User: A tryptophan sits in a loop at the edge of this site, just past an isoleucine flanked by prolines. The target is a bacterial protein with a phosphotyrosine protein phosphatase I domain.

Target: MKRTRVLFLCTANSARSQMAEAFLRKHGRGSFEPFSAGLKPSEINPLTIEVMRERGIDLEAEGHRSKGLVEEFLKEQVHVGYLITVCGGAEENCPIYPWAGVREFWDLEDPAALEGSRDERLALFREVRDRIESRVMDFVEEHSQNSRREPD

Starting minibinder: GEEEIIEEVLEKLKEILTPNRYEMVKEVARVLIEEYDVRSPKAEEVLYKYVASYLKPENREEAREIVRELFERIVRERGLPGRFGFGRR

In silico complex, binder last:
């Protein structure tokens, strides 16, 4: 079965897009080749690592890193089947990628933007993580059903 | 240097991009110039395609000219091959 490339894109590639990449790898059952990137990459947020570990996903052991959109994708003109921007607020504020077949916008709160105690920030990271996992599972189901709707 | 060239040339795009998109275009340009062979027609085309993705069709030819100017000035600033007799390497 050929895998469809999916690029999850946000600004820093430190939280939301990392979570989405990992959940699509976990739940996509070999149908998808997930990637993530950011326009201004940084390190993966430690809270991202922590909350994903609570779901049995060790991002560091799986080789996740914050990746540059320009350096790894634009420069090489990598074609993807899906571009999924994972930004809060207006889609206008999301980076774009020209070599994509289908484009989706997932309006997801930036968990790193909350100012608060560690426990308050961690609770938001968990909430956003759970929303992302649910959305990824919906994405997989939607596209698996589409591939099965018209048998030859 | 090169940052001043980027700012000066791309400022012409402020009238046809939102402020947030303008800042994104500058960041893409900066990284492409660092990571790509600036003499390659692909570097210019990559930046153009990125900018054009934000633009109405009527603004795309102007954007192409601005992107072309940017790479021409960067190549000249670096004194790269294809500019023998015009500047330093």

How do they meet?

Advisor: All structures and binding outcomes here come from computation, not measurement. The binder's helix 2 runs past target N93, L39, V70 and E71, while its helix 3 meets target L74, I96, P98 and that tryptophan, W99. Each round changes the binder and is compared with the incumbent, the best design so far.

User: What does R21M, in helix 2, do?

Advisor: It reduces predicted binding. Arginine grazes target E92, whereas methionine grazes I96. Losing a polar side chain beside an acid may be the cost, though such faint contacts explain little.

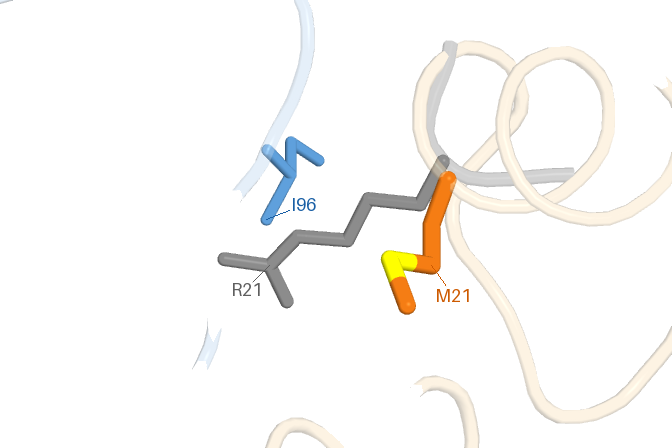
R21M near target I96, with the old side chain gray, the new one orange and target residues blue. The close-ups each come from a single predicted structure, whose polar contacts are dashed; the text counts only contacts that most of the models share.

User: And M24S with E27R, both in helix 2?

Advisor: Predicted binding is greatly reduced, and no reliable pose emerges. Binder M24 normally rests on target L39, N93, C94 and P95, and binder E27 on L39 and K40. Serine may leave a gap and arginine may repel K40, but their effects cannot be separated.

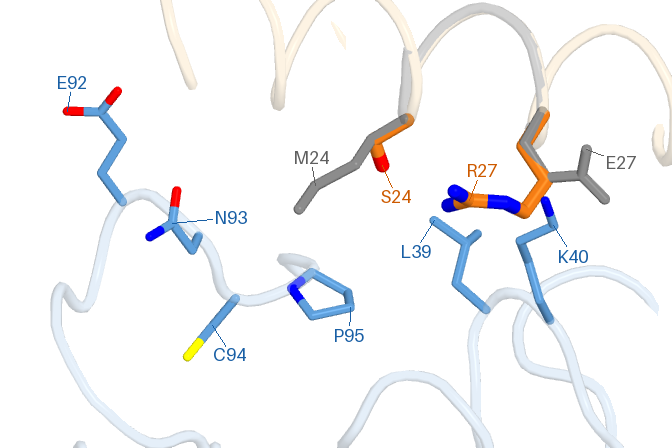
M24S and E27R overlaid on the earlier pose, near target L39, K40 and P95.

User: What about R21Y with L32M, further along that helix?

Advisor: The pair reduces predicted binding. Tyrosine leaves target E92 for I96, and methionine keeps leucine's contact with V70. Hydrogen bonds to target Q77 and R103 appear elsewhere, but binder V28 loses target L74 and binder V31 loses E71, suggesting a less snug helix 2.

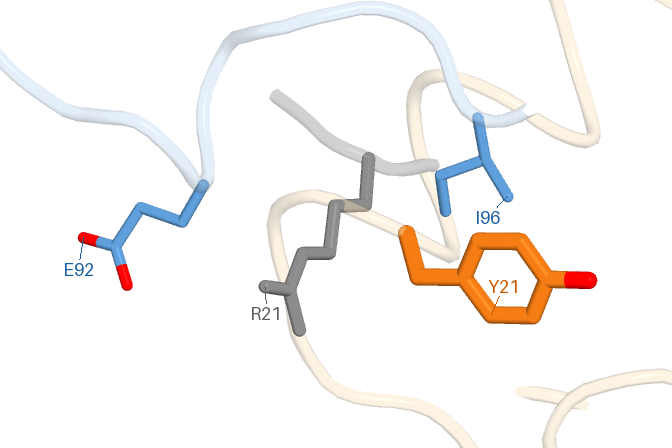
R21Y with target E92 and I96.

User: How do N20K and M24H fare in helix 2?

Advisor: Predicted binding is improved, and this becomes the incumbent. Lysine keeps asparagine's hydrogen bond to target N93 and also lies against that residue. Histidine retains methionine's contacts with L39, C94 and P95, and its polar ring may suit this partly polar patch. Binder E35 also stops crowding target E71, a fellow acid. Neither change earns the credit alone.

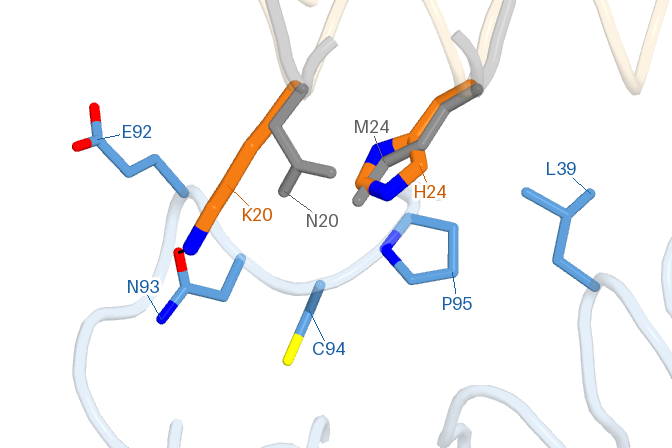
N20K and M24H with target L39, N93, C94 and P95.

User: What follows from K20L with Y50H, in helix 3?

Advisor: A large reduction in predicted binding. Leucine touches target E92 and N93 but cannot form lysine's hydrogen bond. Histidine preserves tyrosine's contact and backbone hydrogen bond with target I96, yet no longer reaches L74 or P98. Either loss could matter.

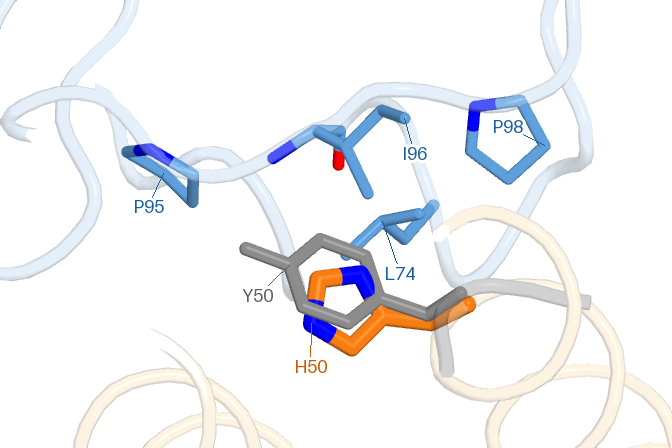
Y50H with target L74, I96 and P98.

User: And V28E, midway along helix 2?

Advisor: This one change sharply reduces predicted binding and leaves the pose uncertain. Valine sits against target V70 and L74. Glutamate would probably have to bury its charge there, giving up water with no partner to compensate.

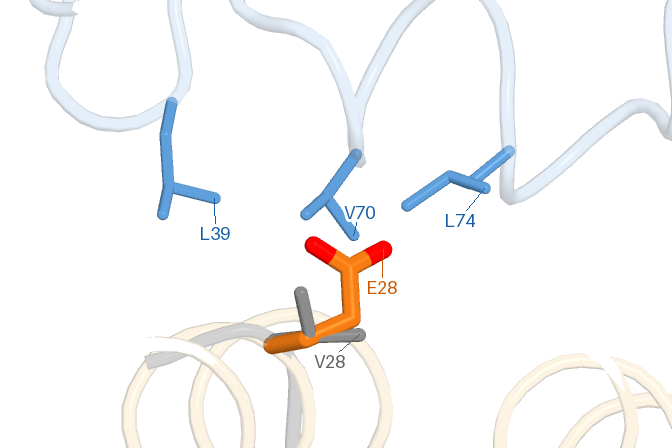
V28E superimposed on the earlier pose, near target V70 and L74.

User: What about V31T in helix 2 and Y36F in the following loop?

Advisor: Predicted binding is essentially unchanged, so the incumbent stays. Threonine, shaped much like valine, still meets target V70 and E71. Phenylalanine stays against target K75 without tyrosine's hydrogen bond to its backbone, so that bond seems dispensable in this pairing.

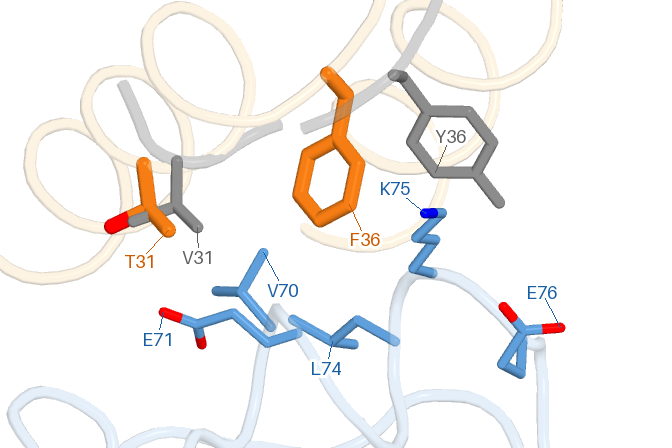
V31T and Y36F with target V70, E71 and K75.

User: Does E45T, in helix 3, matter?

Advisor: It leaves predicted binding about level and is not kept. Neither side chain touches the target consistently, which probably explains the indifference.

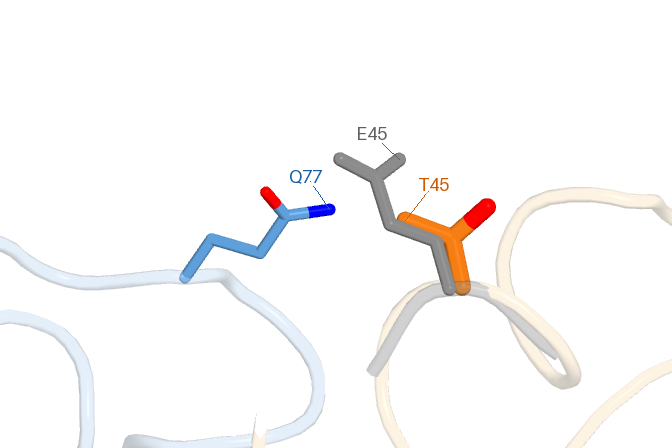
E45T with target Q77.

User: How about R21H with Y50Q?

Advisor: Predicted binding is heavily reduced, with no dependable pose. Arginine only brushes target E92, whereas tyrosine spans L74, I96 and P98. Losing that broad ring is the likelier cause, though this round does not isolate it.

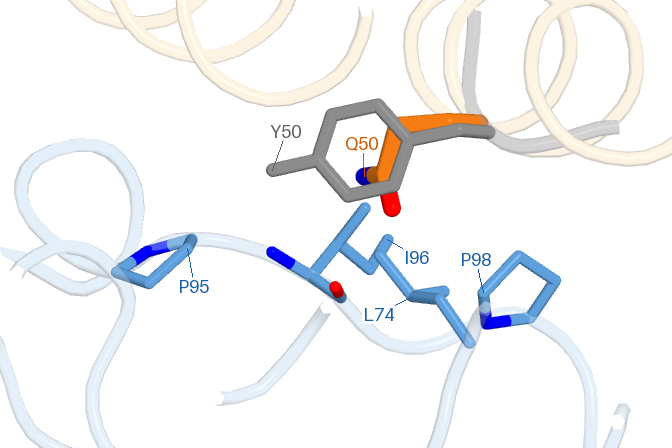
Y50Q placed on the earlier pose, near target L74, I96 and P98.

User: And L32A with Y54F, in helix 3?

Advisor: Together they greatly reduce predicted binding. Alanine scarcely reaches target V70, which leucine covers, while phenylalanine stays on I96 as tyrosine does. Binder V46 and S53 also lose target Q77 and I96, respectively. A hollow beside V70 is plausible, but the missing hydroxyl may contribute.

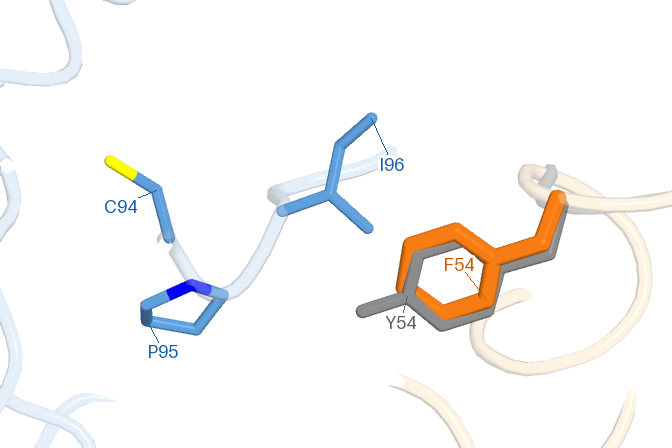
Y54F with target C94, P95 and I96.

User: What happens with E35K, a charge reversal in helix 2?

Advisor: Predicted binding is effectively unchanged, and the incumbent remains. Glutamate forms a salt bridge with target K75, and lysine forms one with E71 instead. With both charges on offer, one pairing apparently replaces the other.

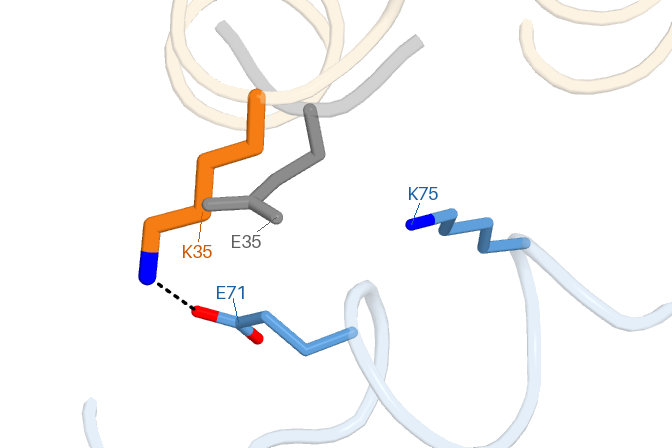
E35K with target E71 and K75.

User: And R21Q?

Advisor: There is no clear shift in predicted binding, so the incumbent stands. Glutamine gives up arginine's faint touch on target E92 and finds no steady partner. Positive charge seems unnecessary here. The earlier methionine's penalty may instead reflect its greasiness.

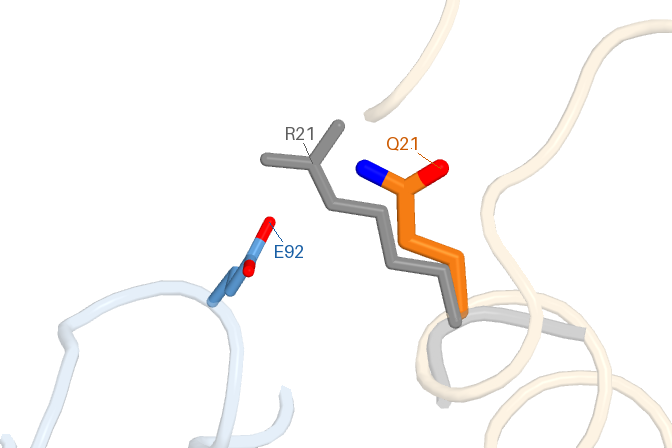
R21Q with target E92.

User: What if R21Q comes with H24R?

Advisor: Predicted binding is then much reduced, and the pose cannot be trusted. Since R21Q alone is neutral, H24R is the likely cause. A long, charged arginine probably fits poorly where histidine nestles against target L39, C94 and P95.

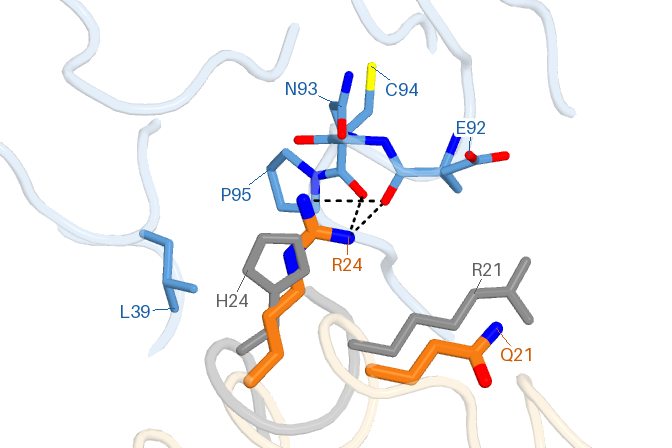
R21Q and H24R with target L39, E92, C94 and P95.

User: How do H24W and Y50V do?

Advisor: They bring a steep reduction in predicted binding. Tryptophan keeps target L39 and P95, trades C94 for T11, and hydrogen-bonds to the backbone of N93. Valine keeps L74 and P98 but loses both tyrosine's packing and its hydrogen bond at I96. The bulkier ring, the shorter side chain or both may spoil the fit.

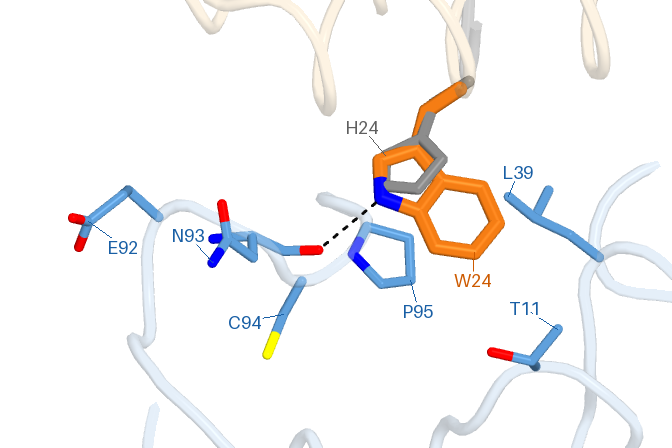
H24W with target T11, L39, N93 and P95.

User: What about E35Y with Y36W?

Advisor: Predicted binding is reduced. Tyrosine only skims target E71 and K75, losing glutamate's salt bridge. Tryptophan stays on K75 without the backbone hydrogen bond. Since that bond seemed dispensable earlier, the lost charge pairing or added bulk is more suspect.

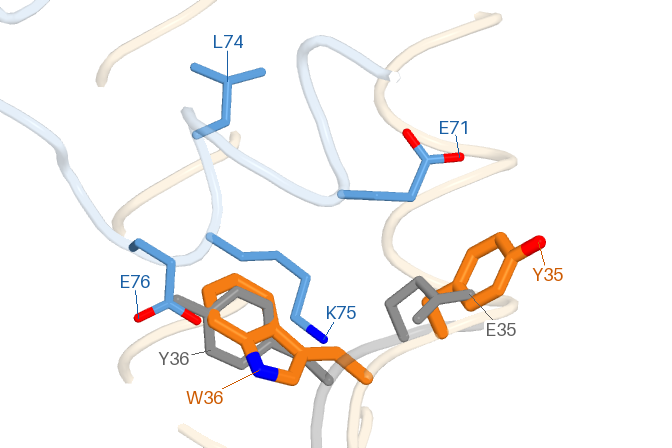
E35Y and Y36W with target E71 and K75.

User: And Y54L?

Advisor: It improves predicted binding and gives a new incumbent. Leucine rests on target I96, as tyrosine does. Meanwhile binder K20 and R21 settle against target E92, although binder S53 leaves I96 and binder E35 again nears E71. The compact leucine may let the binder seat better against this loop.

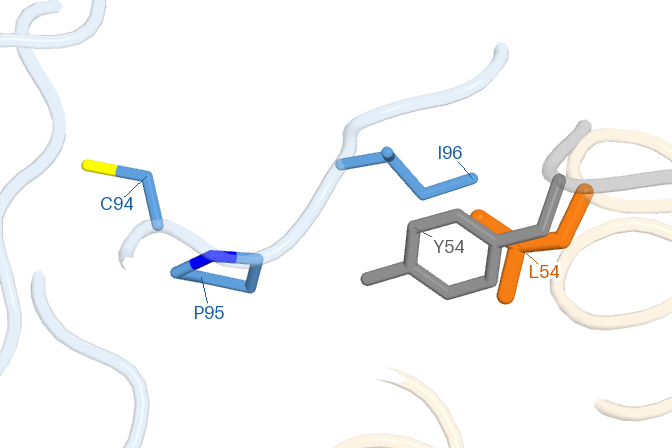
Y54L with target C94, P95 and I96.

User: What do R39S, in a binder loop, and L54Y do?

Advisor: They reduce predicted binding. Position 39 has no lasting target contact either way. Tyrosine keeps target I96 and adds a hydrogen bond to its backbone, but binder R21 comes off E92. This mirrors the previous round and points to position 54, though R39S is not tested alone.

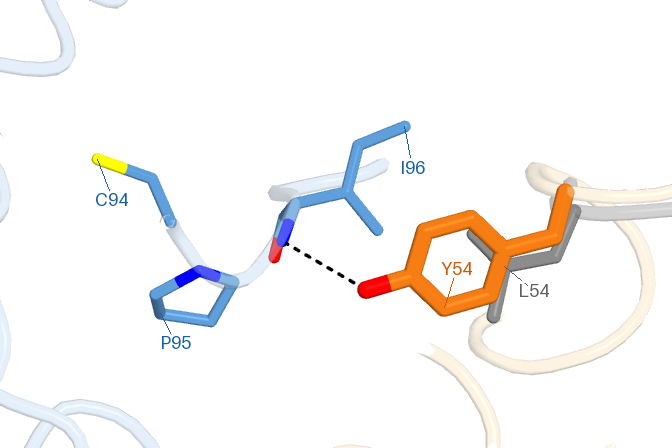
L54Y with target C94, P95 and I96.

User: Which design is best overall?

Advisor: The one carrying N20K, M24H and Y54L. Its predicted binding is greatly improved over the start, and its interface is modelled with confidence.

Final binder: GEEEIIEEVLEKLKEILTPKRYEHVKEVARVLIEEYDVRSPKAEEVLYKYVASLLKPENREEAREIVRELFERIVRERGLPGRFGFGRR

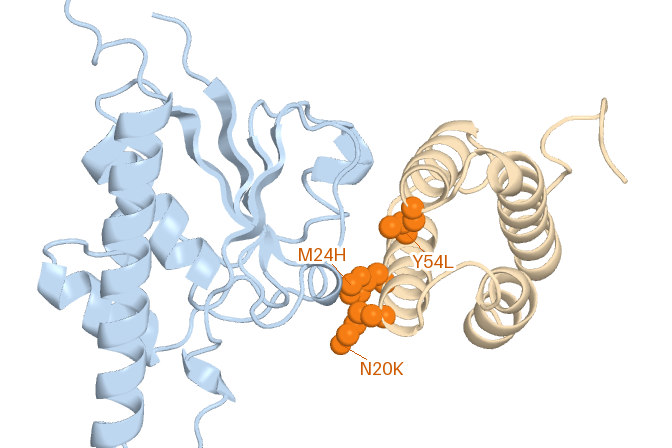
The final complex, with the target pale blue, the binder pale orange and side chains that differ from the start as orange spheres.

User: So what does this target want from a binder?

Advisor: The predictions favor a nonpolar core: binder V28 against target V70 and L74, probably with L32 beside it, and leucine over tyrosine at 54 against target I96. They also favor Y50, which spans target L74, I96 and P98 and hydrogen-bonds to the backbone. Every replacement there fares badly, though always alongside another change.

Near target E92 to P95, they favor binder K20 paired with H24, and arginine or glutamine at 21. Binder position 35 accepts either charge between target E71 and K75, while position 45 tolerates threonine.

The predictions argue against charge at binder position 28, methionine at 21 and probably arginine at 24. Less certainly, they discourage shrinking 32 or 50 and placing bulky rings at both 35 and 36.